# A nanobody against an archaeal peptidylprolyl isomerase

An arginine stood out on this archaeal peptidylprolyl isomerase, projecting from a loop and offering a binder both a positive charge and a long flank to pack against.

Target sequence: MPMRIPGRYAHARHILVGSKSEAQAILNEITNARKPLRMFKKMARDYSKCPTAEKKGDLGEFHERQMDPAFSRQVWAQELESCDCFIKTRFGFHLIWVHSRDD

Starting nanobody: EVQLVESGGGLVQPGGSLRLSCAASGFGSIPYESSWVRQAPGKGLEWIGRIDSDGSTDYNPSLKSLVTISRDNSKNTLYLQMNSLRAEDTATYYCATFVPDPFGFRYSLYWGQGTTVTVSS

Predicted complex (target, then binder):
Amino acid sequence: MPMRIPGRYAHARHILVGSKSEAQAILNEITNARKPLRMFKKMARDYSKCPTAEKKGDLGEFHERQMDPAFSRQVWAQELESCDCFIKTRFGFHLIWVHSRDD
Amino acid sequence: EVQLVESGGGLVQPGGSLRLSCAASGFGSIPYESSWVRQAPGKGLEWIGRIDSDGSTDYNPSLKSLVTISRDNSKNTLYLQMNSLRAEDTATYYCATFVPDPFGFRYSLYWGQGTTVTVSS
């Protein structure tokens, strides 16, 4: 029986890279693009080291406790449909694009 | 193959106690975050509480005095102890566990089939 554990859910994409300089370079490309989401998807496919690169960074829907706490805090804090920063986790540096989330 | 199987449900009188079990297989031990959730007939899901990988627990404030979650790592089994049961505790009880994906960044959520508790005279 497919059921959802109670809590908040989000749909987001991410790009995972190994260094701060890589993350900053990618952020600059996204910020300067005429179509930032399209650039985000391209950068995810081309540069992300997470297996989700094949889905242009798409994580699908996830529960707030399914991800690293710092990752989840950023997902619930940043502006929807934009990317203006990156964060660090034990996996590296993440750029995040949040499509939707529960409040 | 990851599987979670709840057991221990049944008919119990008001004021009674009951211990539910959630046996895990297919991924070694359950050192990961696990939760108990219930669904009373005709109602939505109600979160009961969780137990983290280090054994720390957190409970729904409305149920905190009535329930205790514990884990036996040697048996890969999660427990829910319920006391002072009332008719409104009649529900199907589910366990759920977040298990890290092979890459390790994301956790997949697995559910059991549920076990039914009926509190009735």

All structures and binding outcomes here were computational estimates, and none was measured. Residues are numbered sequentially along each chain, not by an antibody scheme, and the target's arginine is Arg65. Each mutant was built on the current lead, the best design up to that point, and compared with it.

## Around the target's Arg65

The first mutant had phenylalanine in place of Arg50, a CDR2 residue that lay against the target's Arg65 despite their like charges. It was predicted to weaken binding. No reliable pose emerged, so the contacts could not explain why removing an apparent repulsion hurt.

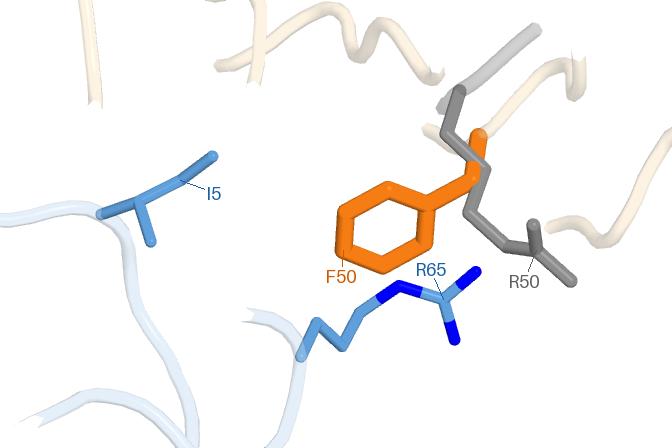
Phenylalanine in place of Arg50 near the target's Ile5 and Arg65, with the old side chain gray, the new one orange and target residues blue. The close-ups each come from a single predicted structure, whose polar contacts are dashed; some don't hold up in repeat predictions, and the text doesn't count them.

Next came leucine in place of Phe98, whose ring in CDR3 covered the target's Ile5, His63, Arg65 and Gln66. Predicted binding was essentially unchanged, and the starting design remained the lead. Leucine held Arg65 and Gln66 but let go of Ile5 and His63, a loss perhaps offset by the binder's Leu45 reaching the target's Arg4.

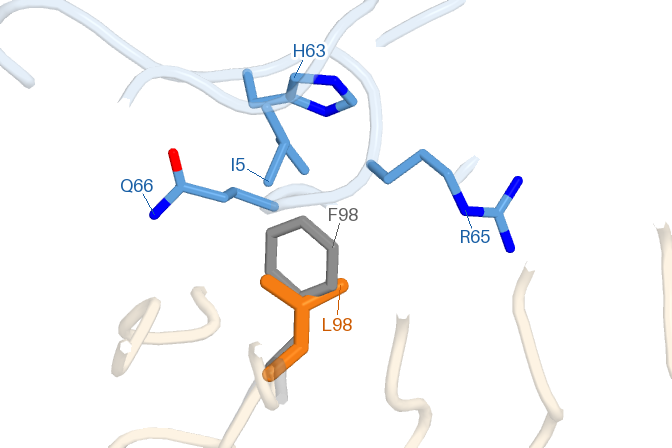
Leucine in place of Phe98, with the target's Ile5, His63, Arg65 and Gln66.

## CDR3 along the target's Gln66 and Met67

Methionine was tried in place of Arg106, which hydrogen-bonded to the target's backbone at Leu59 and Glu61 and rested on its Met67. This made no appreciable difference to predicted binding and was not kept. Only the Met67 contact survived, suggesting that those hydrogen bonds brought little net benefit.

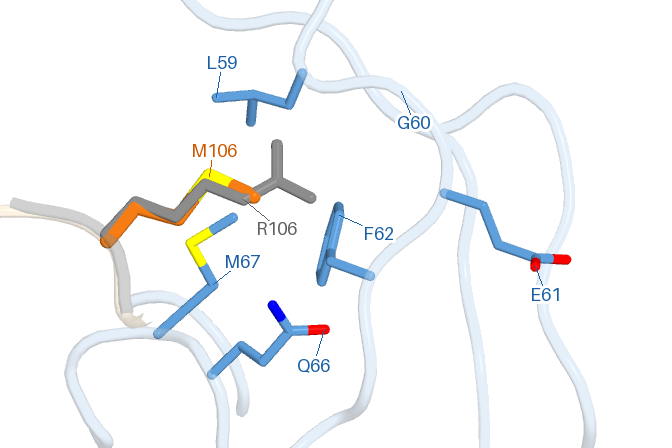
Methionine in place of Arg106, with the target's Leu59, Glu61 and Met67.

A double mutant carried aspartate in place of Val99 and alanine in place of Tyr107. The valine had no lasting target contact, whereas the tyrosine lay against the target's Gln66 and hydrogen-bonded to it through its own backbone. The pair was predicted to weaken binding greatly, and no dependable complex was found. Either the new charge or the smaller side chain might have unsettled CDR3.

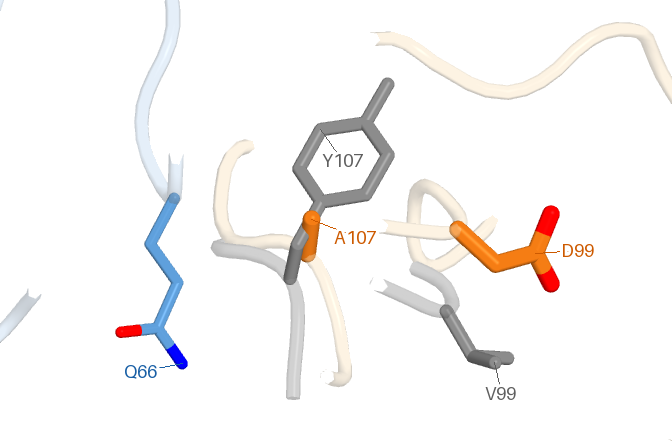
Alanine in place of Tyr107 and aspartate in place of Val99, with the target's Gln66.

The same Gln66 contact was involved when glycine went in place of Tyr107, alongside threonine in place of Gly28, a CDR1 residue with no regular target partner. Binding was predicted to weaken sharply, and the pose was uncertain. Glycine may have loosened a backbone that needed to hold its shape, although the CDR1 substitution could also have been responsible.

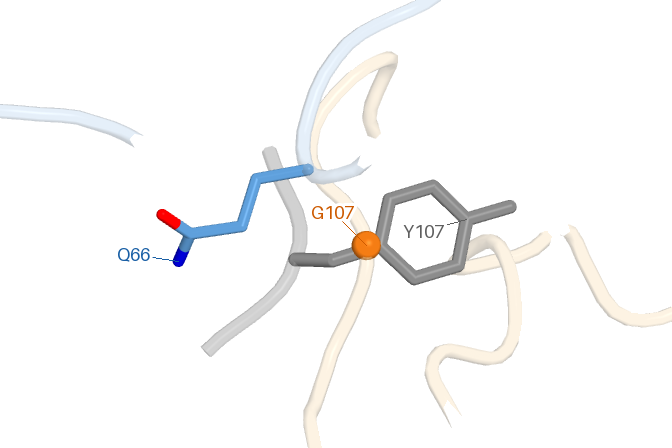
Glycine in place of Tyr107, with the target's Gln66.

## The CDR1 salt bridge and the middle of CDR3

Tryptophan in place of Glu33 changed a CDR1 residue that leaned on the target's Arg65 and formed a salt bridge with it. The prediction was for weaker binding. The indole reached the target's Ile5, His63 and Arg65, but the salt bridge was gone, and the binder's Phe103 came away from the target's Leu16, Cys50 and Pro51. The added packing apparently did not repay those losses.

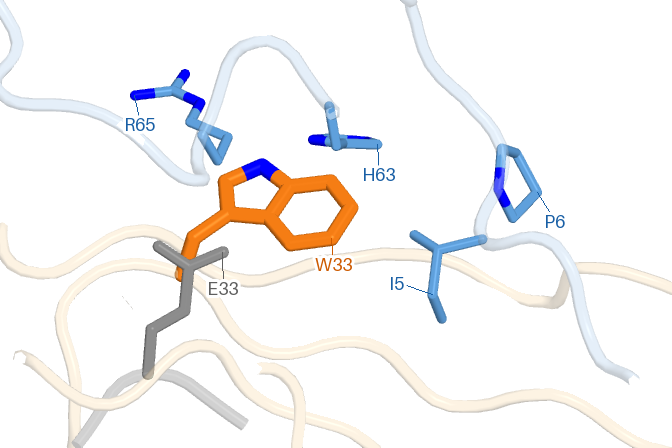
Tryptophan in place of Glu33, with the target's Ile5, Pro6, His63 and Arg65.

Another mutant combined tyrosine in place of Phe103, which sat on that Leu16, Cys50 and Pro51 patch, with histidine in place of Ser108, which had no stable target contact. It was predicted to weaken binding and could not be placed with confidence. A hydroxyl might suit this largely nonpolar patch poorly, but neither substitution was tested alone.

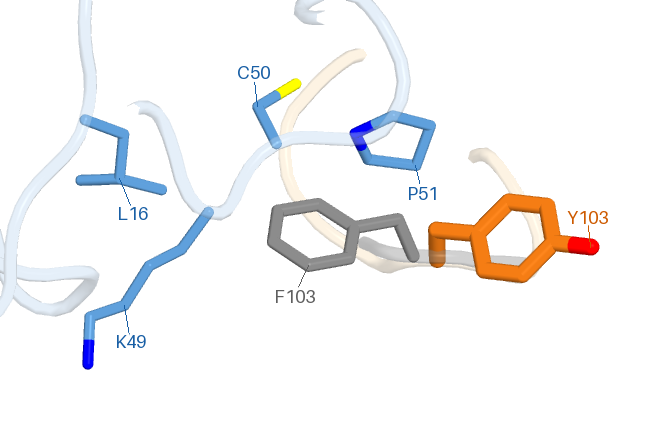
Tyrosine in place of Phe103, with the target's Leu16, Lys49, Cys50 and Pro51.

## The backbone pairing at the target's Gln66

Still on the starting design, serine went in place of Tyr107, the partner of the target's Gln66. This was predicted to strengthen binding, and the mutant became the current lead. Serine preserved the backbone hydrogen bonds and the packing, while the binder's Phe105 gained contact with the target's Asp68. The ring seemed dispensable, probably because this position worked mainly through its backbone.

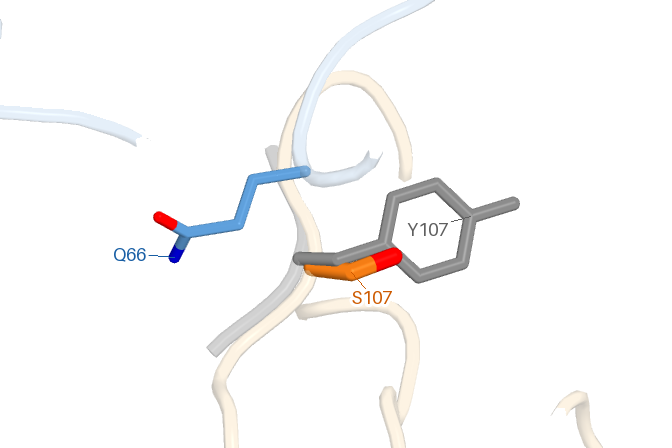
Serine in place of Tyr107, with the target's Gln66.

Lysine in place of Ser107, against the same Gln66, was then paired with glycine in place of Asp54, a CDR2 residue without a persistent target contact. Predicted binding strengthened, and both were carried forward. Lysine made the same contacts as serine, and the binder's Phe105 lost the target's Asp68, so the contacts left the gain unexplained.

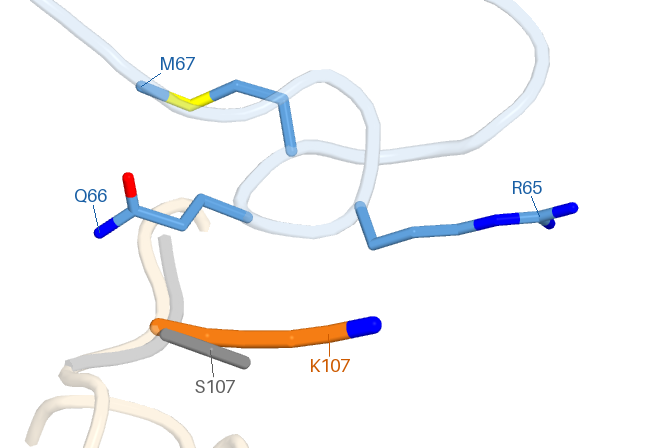
Lysine in place of Ser107, with the target's Arg65, Gln66 and Met67.

## The target's Ile5, His63 and Arg65 surface

Three substitutions came together: tyrosine in place of Pro31, phenylalanine in place of Arg50 and threonine in place of Arg106. The proline had no settled target contact, Arg50 faced the target's Arg65, and Arg106 engaged the target's Leu59, Glu61 and Met67. The combination was predicted to strengthen binding and became the current lead.

Phe50 spread over the target's Ile5, His63 and Arg65, Thr106 only grazed its Cys50, Thr52 and Leu59, and Tyr31 found no regular partner. The binder's Asp58 gained a salt bridge to Arg65, while its Ala96 and Phe103 reached the target's Ile5 and Lys49, respectively. Its Lys107 lost the backbone-to-backbone bond with the target's Gln66. Exchanging a like charge for a ring and an acid plausibly suited Arg65, but Phe50 alone had fared poorly in the starting design, so any benefit seemed to depend on the surrounding sequence.

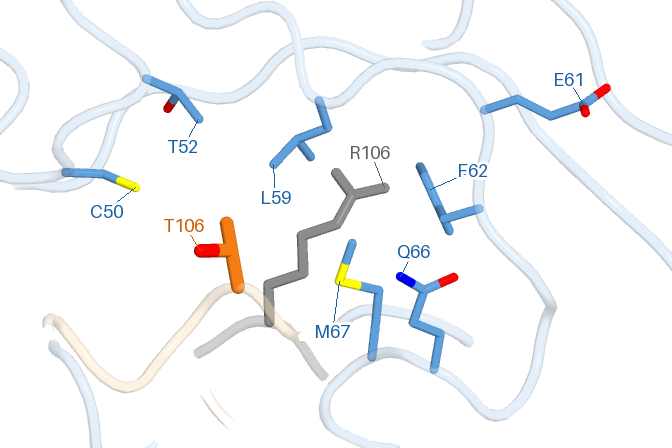
Threonine in place of Arg106, with the target's Cys50, Thr52, Leu59, Glu61 and Met67.

The following mutant had proline in place of Tyr31, arginine in place of Phe50 and leucine in place of Phe98. Tyr31 lacked a steady contact, while both phenylalanines lay on the target's Ile5, His63 and Arg65, with Phe98 also on Gln66. A large weakening of binding was predicted. Neither Arg50 nor Leu98 reached Ile5 or His63, and the recent gains at the binder's Asp58, Ala96 and Phe103 vanished, although Thr106 met the target's Met67 and Lys107 regained its backbone pairing. Uncovering this surface while restoring the repulsion was the likely cost.

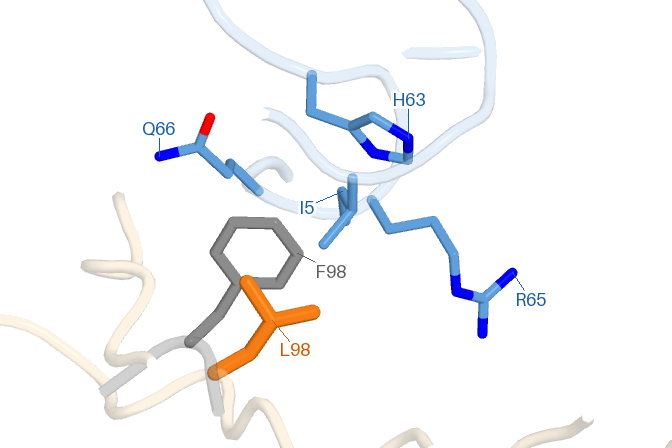
Leucine in place of Phe98, with the target's Ile5, His63, Arg65 and Gln66.

## CDR3 in and around the aromatic pocket

Threonine in place of Ser108 added a methyl group at a position with no consistent target contact. It was predicted to strengthen binding and joined the current lead. No contacts changed to account for this, though a beta-branched residue may have steadied the loop.

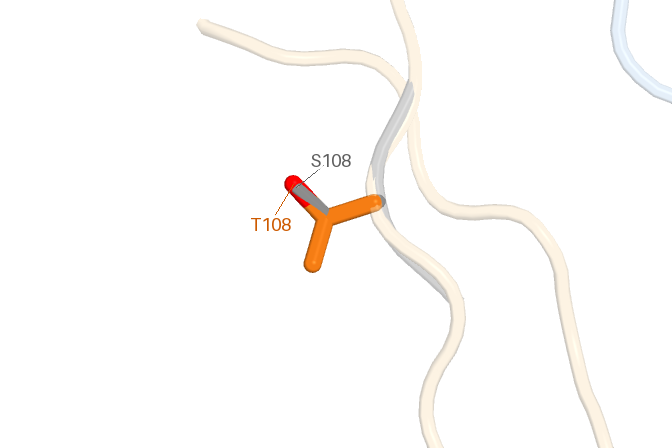
Threonine in place of Ser108, with no target residue near enough to be drawn.

Threonine in place of Phe105 was combined with tryptophan in place of Leu109. Phe105 nestled among the target's His14, Met67, Phe71, Phe91 and His94, and Leu109 touched its Ile5. Predicted binding weakened severely, leaving no trustworthy pose. A small polar side chain would probably fill that pocket badly, though crowding by the tryptophan could also have contributed.

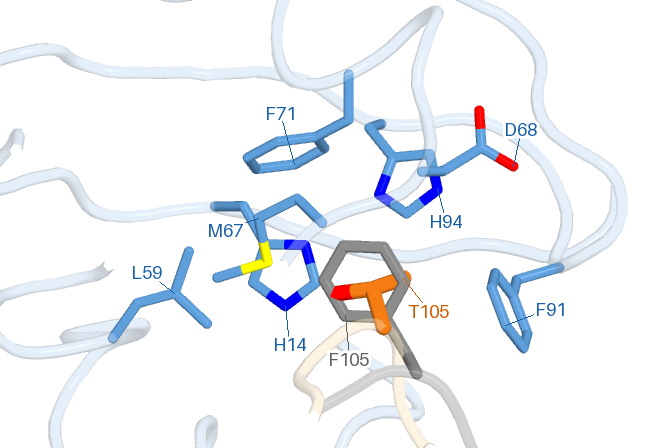
Threonine in place of Phe105, with the target's His14, Met67, Phe71, Phe91 and His94.

Leucine in place of Ser29, which had no stable target partner, accompanied arginine in place of Thr106, which brushed the target's Cys50, Thr52 and Leu59. Together they were predicted to weaken binding greatly. Arginine recovered its contacts with the target's Leu59, Glu61 and Met67, and the binder's Lys107 regained its backbone pairing. However, the target's His63 slipped from Phe50, its Ile5 from Ala96, and its Arg65 from Asp58. Arginine may have drawn the nanobody into a position less suited to Phe50, but an effect of Leu29 was not excluded.

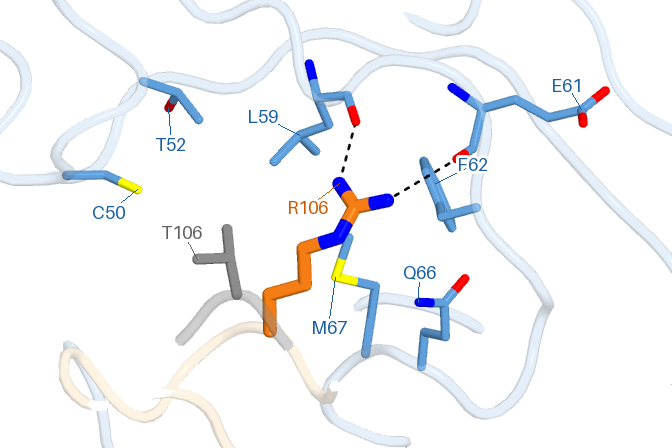
Arginine in place of Thr106, with the target's Cys50, Thr52, Leu59, Glu61 and Met67.

## CDR2 opposite the target's Arg65

Arginine in place of Phe50, the ring on the target's Ile5, His63 and Arg65, was then tested alone. Binding was predicted to be far weaker. Arginine touched only Arg65, charge against like charge, and the binder's Asp58 lost its salt bridge. This isolated the value of Phe50 in the current lead, which probably came from both packing and better electrostatics.

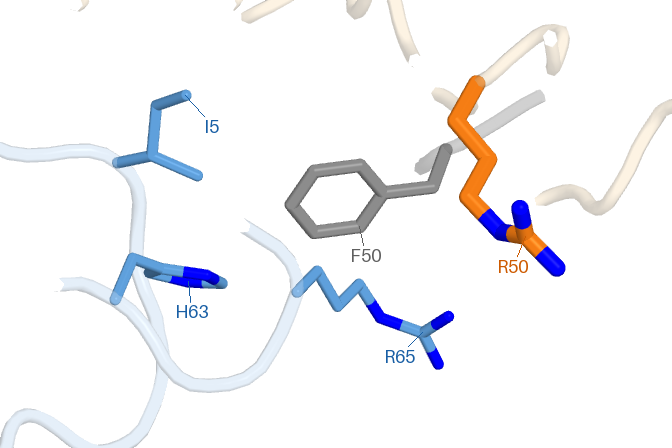
Arginine in place of Phe50, with the target's Ile5, His63 and Arg65.

Arginine in place of Phe50, on that same surface, was also paired with tyrosine in place of Lys107, which lay against the target's Gln66 and hydrogen-bonded to it. This mutant was predicted to weaken binding by a wide margin. Tyrosine paired backbones with Gln66 and reached the target's Met67, but Arg50 sat near Arg65 without packing against it. The binder's Ala96 lost the target's Ile5, and its Phe103 lost Lys49 and Cys50. The tyrosine's contacts apparently could not make up for the missing Phe50.

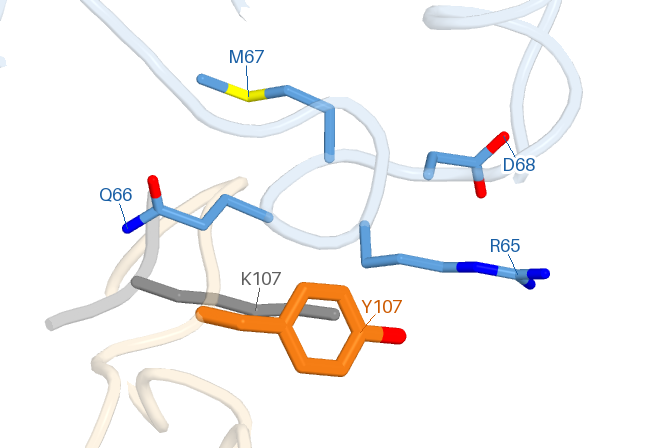
Tyrosine in place of Lys107, with the target's Arg65, Gln66, Met67 and Asp68.

## The whole interface

The best design was the lead that gained Thr108, which also carried Tyr31, Phe50, Gly54, Thr106 and Lys107. It was predicted to bind far more strongly than the start, with a confidently modelled interface.

Final sequence: EVQLVESGGGLVQPGGSLRLSCAASGFGSIYYESSWVRQAPGKGLEWIGFIDSGGSTDYNPSLKSLVTISRDNSKNTLYLQMNSLRAEDTATYYCATFVPDPFGFTKTLYWGQGTTVTVSS

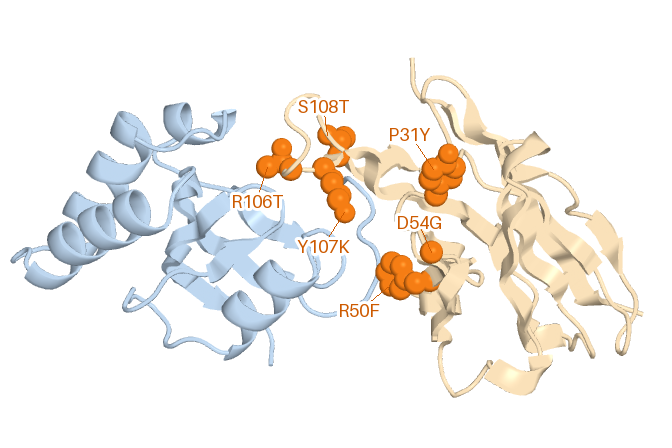
The final complex, with the target pale blue, the binder pale orange and side chains that differ from the start as orange spheres.

The predictions favored surrounding the target's Arg65 with acids and aromatic rings: the binder's Glu33 and Asp58 for salt bridges, and Phe50 and Phe98 for packing that extended to the target's Ile5 and His63. Phe50 helped only in the later sequence, and leucine was tolerated at 98 in the starting one.

In CDR3, they favored keeping Phe105 in the aromatic pocket and Phe103 against the target's Leu16 and Pro51, though both were changed only alongside other residues. Position 107 seemed to need backbone hydrogen bonding to the target's Gln66, which serine and lysine both supported. Threonine was preferred to serine at 108, and 106 needed little target contact. The framework's hydrophobic Val37, Leu45, Trp47, Tyr94 and Trp111, never varied, covered the target's Met3 to Pro6.

The predictions argued against trading the Glu33 salt bridge for bulk or returning a positive charge to position 50. Less certainly, they disfavored a small polar residue at 105, alanine or glycine at 107, and arginine at 106 once Phe50 was in place.